A nanobody against a bacterial anti-sigma factor antagonist: sequential edits at a lysine-flanked hydrophobic helix

The most distinctive residue of this site is a lysine that stands beside an isoleucine on an exposed helix, so that a binder meets a positive charge and a greasy surface almost in the same place. The helix belongs to an anti-sigma F factor antagonist from Clostridia, and the chain used here may be one domain of it. Proteins of this family help switch on sigma F during spore formation. The binder is a nanobody, a single antibody domain that reaches its target mainly through three loops, CDR1 to CDR3. All structures and all effects on binding described here are computed, not measured, and whether any of these designs really binds is unknown.

Target sequence: MALQLEKRDRSLIAFIDGELDHHCAASIRETLDSAYQQAQIKNLILDFSKLTFMDSSGIGVIIGRYKMVQAGKGKMLITGISANVLRLLTLSGIHKIIPIVNNVETALKTV

Starting nanobody sequence: EVQLVESGGGLVQAGGSLRLSCVASGIGADLDYAAWYRQPPGNERDWVATIIGGKTGYADSVKGRFTVSRDNAKNTLYLQMNSLEPEDTATYYCWDILNDIWGQGTLVTVSS

Structure prediction before any mutation:
Amino acid sequence: MALQLEKRDRSLIAFIDGELDHHCAASIRETLDSAYQQAQIKNLILDFSKLTFMDSSGIGVIIGRYKMVQAGKGKMLITGISANVLRLLTLSGIHKIIPIVNNVETALKTV
Amino acid sequence: EVQLVESGGGLVQAGGSLRLSCVASGIGADLDYAAWYRQPPGNERDWVATIIGGKTGYADSVKGRFTVSRDNAKNTLYLQMNSLEPEDTATYYCWDILNDIWGQGTLVTVSS
Repeated sequence: MALQLEKRDRSLIAFIDGELDHHCAASIRETLDSAYQQAQIKNLILDFSKLTFMDSSGIGVIIGRYKMVQAGKGKMLITGISANVLRLLTLSGIHKIIPIVNNVETALKTV
Repeated sequence: EVQLVESGGGLVQAGGSLRLSCVASGIGADLDYAAWYRQPPGNERDWVATIIGGKTGYADSVKGRFTVSRDNAKNTLYLQMNSLEPEDTATYYCWDILNDIWGQGTLVTVSS
């Protein structure tokens, strides 16, 4: 699992490569929270284009970050969804609550 | 320690209604971020309904018939189930998403 971060304007963009599961959930939470708390960050974009696996711990990471971003009155979006990842998000109802868009550039125009 | 206990299941005729409750005990439960799932006999758990920060979502098979809600004063999540069908027969589970804790389930049997 690798996590790459970019900042564009007031948006933090996180590229998650590999697996988002119980083995890495705590580390990903800590890294995202630290980067999001930096001055001027308001929005969070999660890019899943290289995400290969996710479990219930990953769902918790997503929802916990949604709660954090909503508390700061920011916007959260998910991009780069494969059919498999979309199925996982659909099985938890997240797709009805957090906007899913095709790519990072579209997400940046939406924030 | 957070624990979830579901109740309200039972035997009901098709077309009937039931209201399930999920009561959270312990400090830290957050039923603002919770879901209902069900496991039909011999099958996998299926998503039913989710509540996240006041927003709700429903599986297509239950939309219009089931309503998820919560009562913060009672630390309770509800699932109102109307117009029940035999395919709704399952053990229903409540899930605290942020704590990743599940209840033990409550059995709903819908007879024709």

Both chains are numbered sequentially, so the nanobody numbers do not follow an antibody scheme. The lysine is target Lys67 and its neighbor is target Ile63. Target Tyr66 lies on the same helix, and a second stretch, from Leu91 to Ile98, completes the site with Ser92, Lys96 and Ile97. In the starting model, binder Asp30 and Tyr33 in CDR1 meet Lys67, Ile52 and Lys55 in CDR2 lie over Tyr66 and Ile97, and Ile97 and Leu98 in CDR3 rest against Ile63. Each mutant below carries one edit and is compared with the parent sequence, meaning the best design up to that point.

The first mutant changes lysine 55 to valine, in CDR2. The edit is predicted to be neutral, and the parent sequence stays as it is. In the parent, Lys55 hydrogen-bonds to target Tyr66 and lies against target Ile97. The model of the mutant gives no reliable placement for Val55, so its contacts cannot be read. The result suggests that the lysine's polar contact is not essential here.

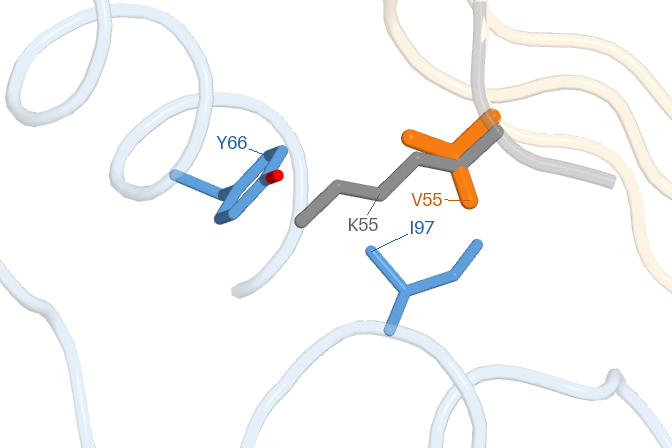
Close-up of lysine 55 to valine, with the old side chain in gray, the new one in orange and target residues Tyr66 and Ile97 in blue. Only one of the repeated predictions is pictured each time, with dashes for its possible hydrogen bonds; only those that persist from model to model count as bonds in the text.

The next mutant changes aspartate 100 to asparagine, in CDR3. This edit is predicted to be beneficial, and it enters the parent sequence. Asp100 makes only marginal contact with target Ser56 and Ser57, whereas Asn100 forms a hydrogen bond to Ser56. Elsewhere, the backbone of binder Tyr58 loses its hydrogen bond to target Lys96. A plausible reason for the gain is that the amide can bond to a serine without bringing a charge that has no partner there.

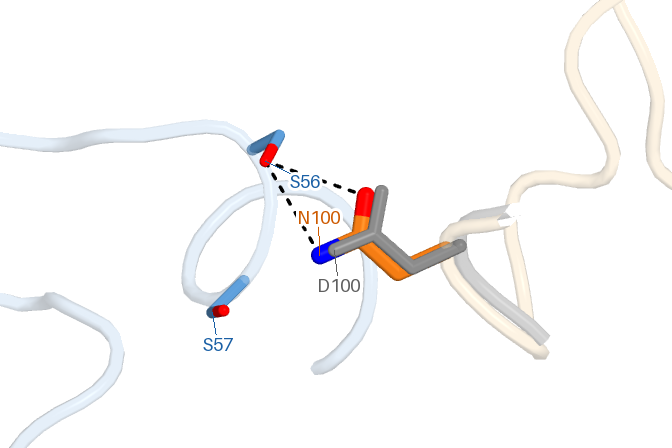
Close-up of aspartate 100 to asparagine, with target residues Ser56 and Ser57.

Attention moves to leucine 98, also in CDR3, which becomes methionine. The edit is predicted to be strongly deleterious, so leucine is kept. In the parent, Leu98 sits against target Ile63, one greasy side chain on another. Met98 is greasy too, yet the model cannot place it with confidence. Since hydrophobic character is retained, the particular shape of leucine may be what matters.

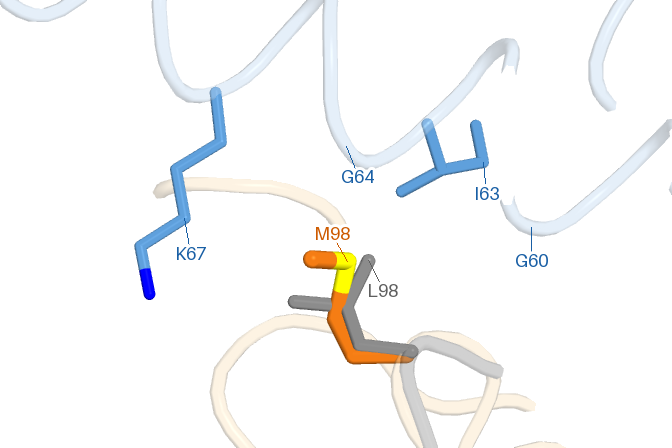
Close-up of leucine 98 to methionine, with target residues Gly60, Ile63, Gly64 and Lys67.

Another mutant at this position changes leucine 98 to aspartate. It, too, is predicted to be strongly deleterious and is set aside. The edit puts a negative charge where the parent has a hydrophobic contact with target Ile63, and the modeled position of Asp98 is not dependable. The likely problem is that a charged group gains nothing from an isoleucine and pays to give up water.

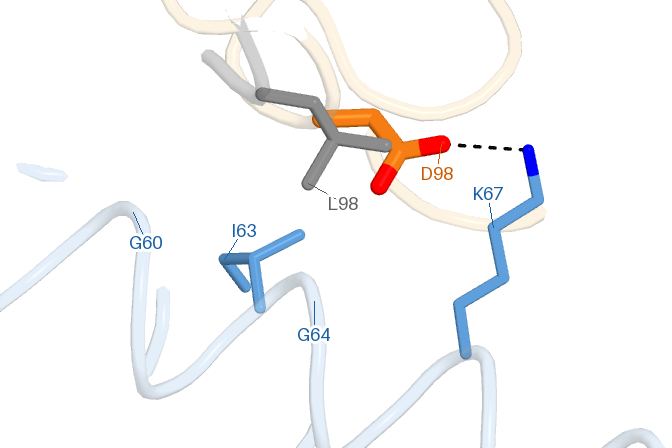
Close-up of leucine 98 to aspartate, with target residues Gly60, Ile63, Gly64 and Lys67.

In CDR1, a mutant changes aspartate 30 to leucine. The edit is predicted to be deleterious, by a plain margin, and the aspartate remains. In the parent, Asp30 forms a salt bridge with target Lys67. Leucine has no charge to offer that lysine, and its own placement in the model is uncertain. Loss of the charge pairing is the simplest explanation.

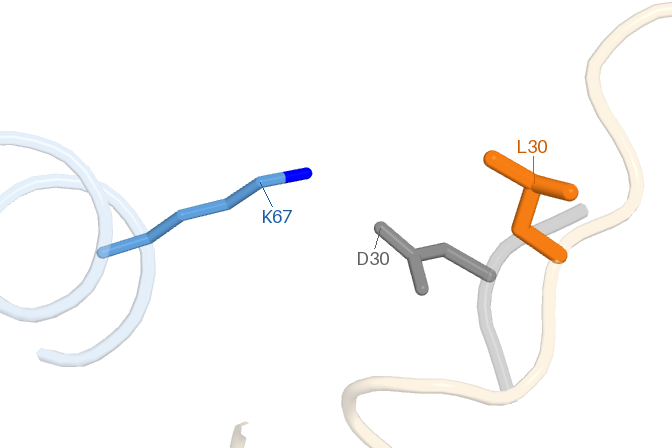
Close-up of aspartate 30 to leucine, with target residue Lys67.

Back in CDR3, a mutant changes leucine 98 to phenylalanine. The prediction is again strongly deleterious, and the parent sequence does not change. Leu98 has its contact with target Ile63; Phe98 keeps the hydrophobic character but adds a bulky ring, and no trustworthy contacts emerge for it. Taken with the methionine result, this suggests a spot that is selective about shape as well as greasiness.

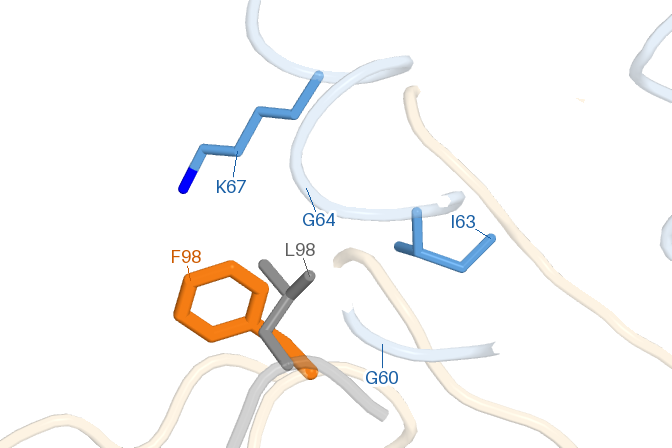
Close-up of leucine 98 to phenylalanine, with target residues Gly60, Ile63, Gly64 and Lys67.

In CDR2, threonine 50 becomes glutamine. This edit is predicted to be strongly deleterious, and threonine stays. The side chain of Thr50 hydrogen-bonds to the backbone of target Ser92. Glutamine can also form hydrogen bonds, but it is longer, and the model finds no secure position for it. The extra length may be more than this spot can take.

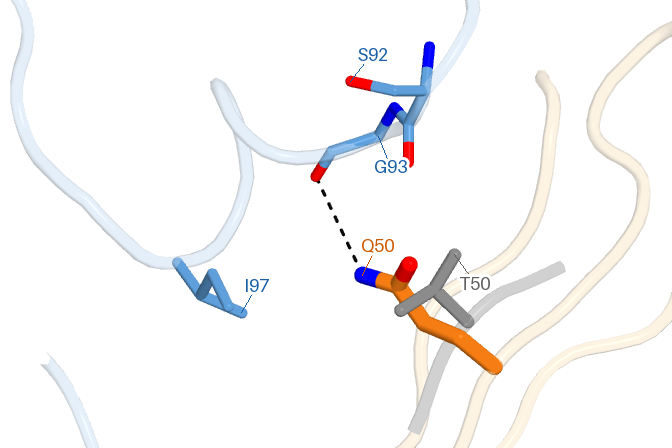
Close-up of threonine 50 to glutamine, with target residues Ser92, Gly93 and Ile97.

The next mutant returns to lysine 55 and changes it to phenylalanine. The edit is predicted to be strongly deleterious and is not carried forward. The parent's Lys55 has its hydrogen bond to target Tyr66 and its contact with target Ile97, while Phe55 cannot be placed with confidence. Valine, which also lacks the polar group, was predicted neutral here, so the bulk of the aromatic ring is the likelier fault.

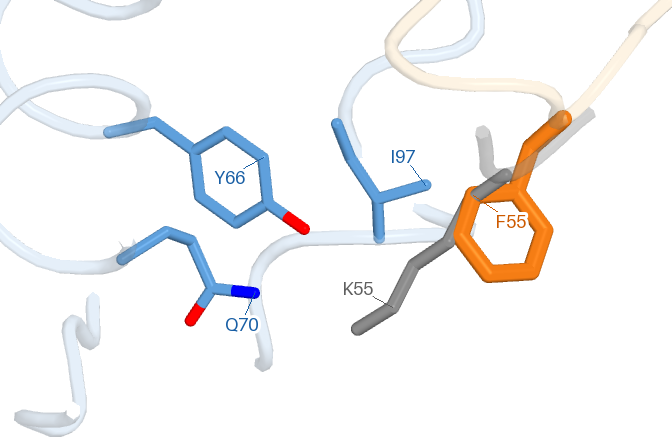
Close-up of lysine 55 to phenylalanine, with target residues Tyr66, Gln70 and Ile97.

A neighboring CDR2 position is edited next, isoleucine 52 to leucine. This is predicted to be strongly beneficial, and Leu52 joins Asn100 in the parent sequence. Before and after, residue 52 lies against the same three target residues, Ile63, Tyr66 and Ile97. The one recorded loss is the hydrogen bond from binder Lys55 to Tyr66. The contact list therefore does not account for so large a gain; a better fit of leucine's differently branched side chain is possible.

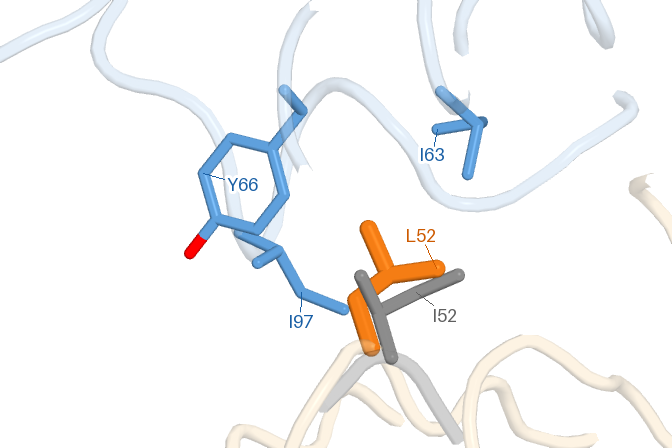
Close-up of isoleucine 52 to leucine, with target residues Ile63, Tyr66 and Ile97.

In CDR1, a mutant changes tyrosine 33 to arginine. The edit is predicted to be strongly deleterious, so the tyrosine is retained. Tyr33 rests on target Ile63 and Lys67. Arg33 brings a positive charge to the neighborhood of a lysine, and the model does not settle on a credible pose for it. Repulsion between like charges is a reasonable explanation.

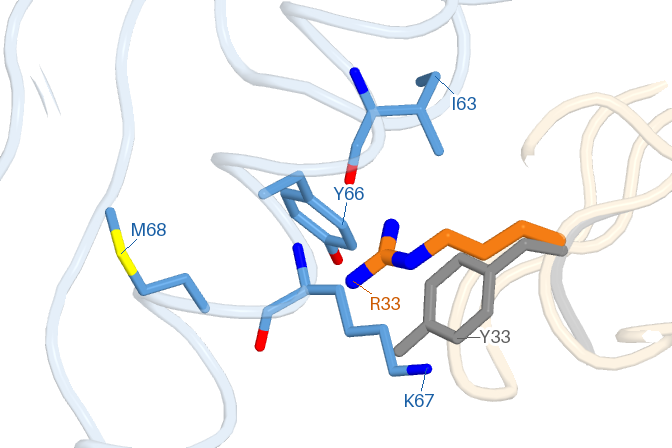
Close-up of tyrosine 33 to arginine, with the variant laid onto the earlier design's pose and target residues Ile63, Tyr66, Lys67 and Met68.

The same position is then edited from tyrosine 33 to threonine. This mutant is predicted to be beneficial, and Thr33 enters the parent sequence. The smaller side chain still touches target Ile63 and now hydrogen-bonds to target Lys67. Around it, binder Asp32 gains a salt bridge with Lys67, Leu52 reaches Lys67, and Lys55 shifts its packing from Ile97 to Tyr66. Trp47 and Trp95 each give up a contact with a target serine. Removing the bulky ring may let the neighboring side chains come closer to the lysine.

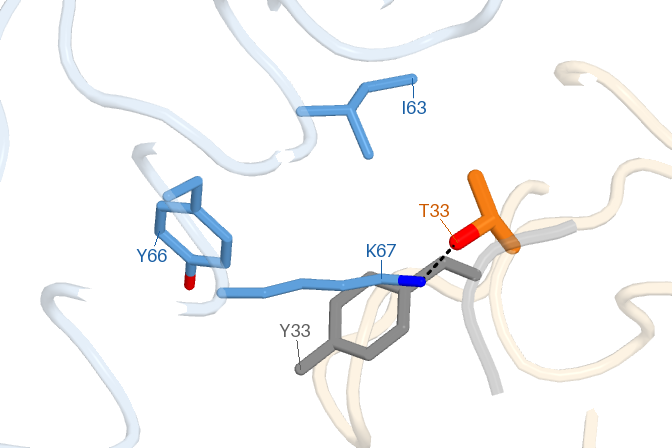
Close-up of tyrosine 33 to threonine, with target residues Ile63, Tyr66 and Lys67.

With Leu52 now in the parent, a mutant changes leucine 52 to tyrosine. The edit is predicted to be strongly deleterious, and the leucine stays. Leu52 lies against target Ile63, Tyr66, Lys67 and Ile97, at the center of the hydrophobic patch. The model offers no firm placement for Tyr52. A larger, partly polar ring is probably a poor replacement for a compact greasy side chain in so crowded a place.

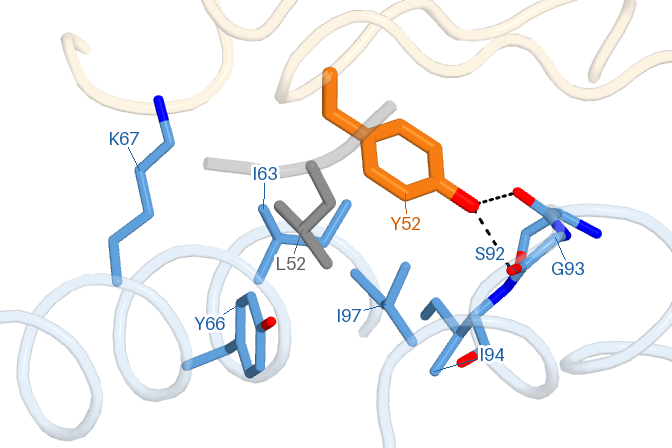
Close-up of leucine 52 to tyrosine, with target residues Ile63, Tyr66, Lys67, Ser92, Gly93, Ile94 and Ile97.

Further along CDR2, glycine 57 becomes phenylalanine. This edit is predicted to be strongly deleterious and is dropped. Gly57 only grazes target Lys96 and Ile97, and Phe57 does pack against both. Trp47 and Trp95 also gain contacts. Yet Thr33 loses Ile63, Thr50 loses its hydrogen bond to the backbone of Ser92, and Leu52 loses Ile97. The added ring seems to win local contact at the expense of the established interface.

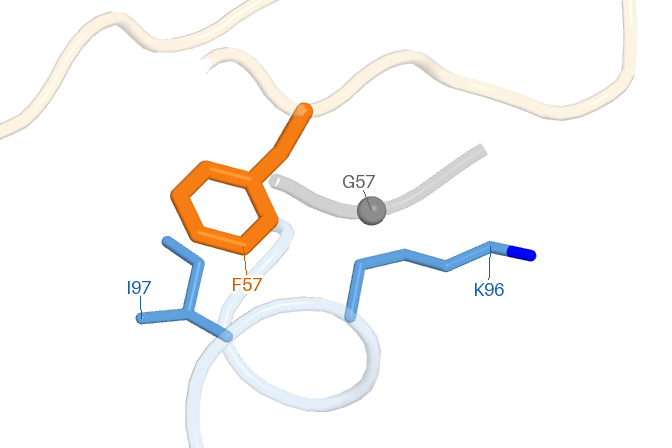
Close-up of glycine 57 to phenylalanine, with target residues Lys96 and Ile97.

In CDR3, a mutant changes tryptophan 95 to phenylalanine. It is predicted to be deleterious, by a plain margin, and tryptophan is kept. In the current parent, Trp95 packs against target Ser92. Phe95 has no lasting contact with the target, and binder Ile97 also leaves Ser92, although Trp47 moves onto it. The smaller ring may simply not reach far enough.

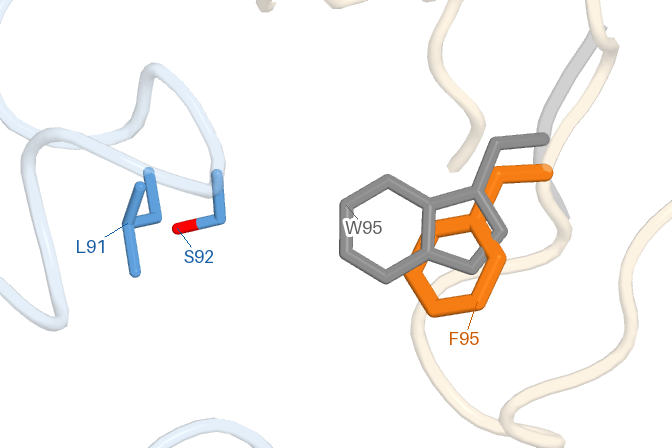
Close-up of tryptophan 95 to phenylalanine, with target residues Leu91 and Ser92.

Returning to CDR1, a mutant changes threonine 33 to alanine. The edit is predicted to be neutral, and the parent sequence keeps its threonine. Ala33 still touches target Ile63 but cannot make the side-chain hydrogen bond to target Lys67. Asp32 packs on Lys67, Leu52 reaches Ile98 and binder Ile97 meets Ile63, which may offset the loss. The threonine's hydrogen bond therefore looks dispensable.

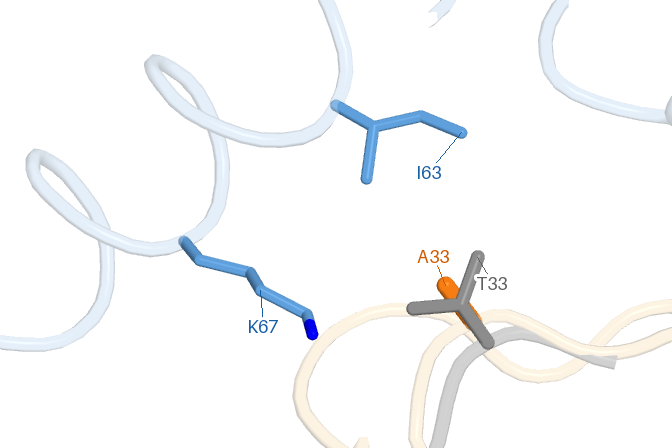
Close-up of threonine 33 to alanine, with target residues Ile63 and Lys67.

Another mutant at position 95 changes tryptophan to valine. The edit is predicted to be deleterious, again plainly, and Trp95 remains. Val95, like phenylalanine before it, has no lasting contact with the target. Binder Ile97 again loses Ser92 and Lys55 loses Tyr66, while Trp47 gains Ser92. Reduced size is the feature the two replacements share, and it is the likely reason for both results.

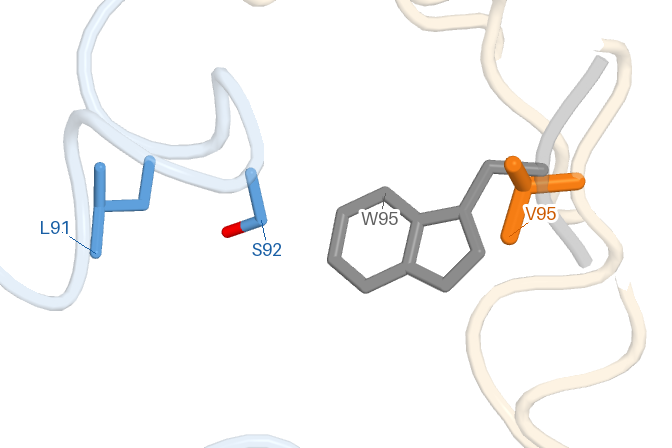
Close-up of tryptophan 95 to valine, with target residues Leu91 and Ser92.

The best design overall is the parent sequence that now stands, which differs from the start by three edits: tyrosine 33 to threonine, isoleucine 52 to leucine and aspartate 100 to asparagine. It is predicted to be far better than the starting nanobody, and its modeled interface is confident.

Final nanobody sequence: EVQLVESGGGLVQAGGSLRLSCVASGIGADLDTAAWYRQPPGNERDWVATILGGKTGYADSVKGRFTVSRDNAKNTLYLQMNSLEPEDTATYYCWDILNNIWGQGTLVTVSS

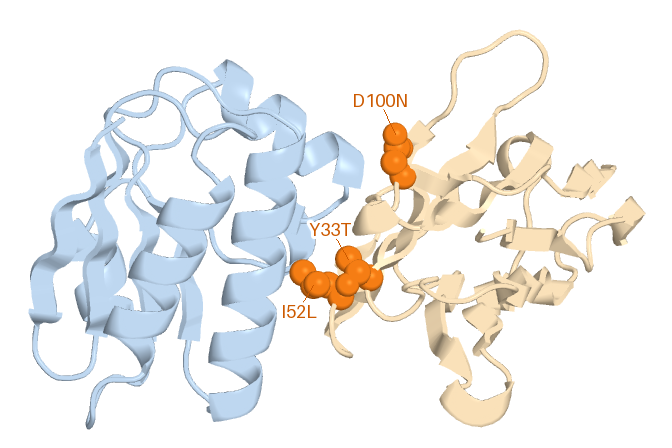
The whole final complex, with the target in pale blue, the binder in pale orange and the side chains that differ from the start as orange spheres.

What this target wants from a binder, as far as the predictions go, is a compact hydrophobic core with negative charge beside its lysines. Positions 52 and 98 carry the core, over target Ile63 and its neighbors. Both favor leucine: at 98, methionine, phenylalanine and aspartate are all predicted to be much worse, and at 52 leucine is favored over isoleucine and far over tyrosine. Position 95 favors the full size of tryptophan, since phenylalanine and valine both lose its contact.

Around target Lys67, the predictions favor acidic side chains in CDR1. Asp32 forms the salt bridge in the final model, and replacing Asp30 with leucine in an earlier parent is predicted to be harmful. Position 33 favors something small: threonine and alanine score alike, tyrosine is less favored, and arginine is to be avoided. Near target Lys96, binder Asp60 forms a salt bridge in the final model, though no edit tests it.

Position 50 favors a short polar side chain that can bond to the backbone of Ser92, and glutamine is a poor substitute. Position 55 tolerates valine as well as lysine, at least in the starting design, but not phenylalanine. Position 57 favors glycine over phenylalanine, a reminder that new contacts do not guarantee a better prediction. At position 100, asparagine is favored over aspartate. Above all, the predictions advise against large aromatic rings in CDR2 at positions 52, 55 and 57, and against positive charge next to Lys67.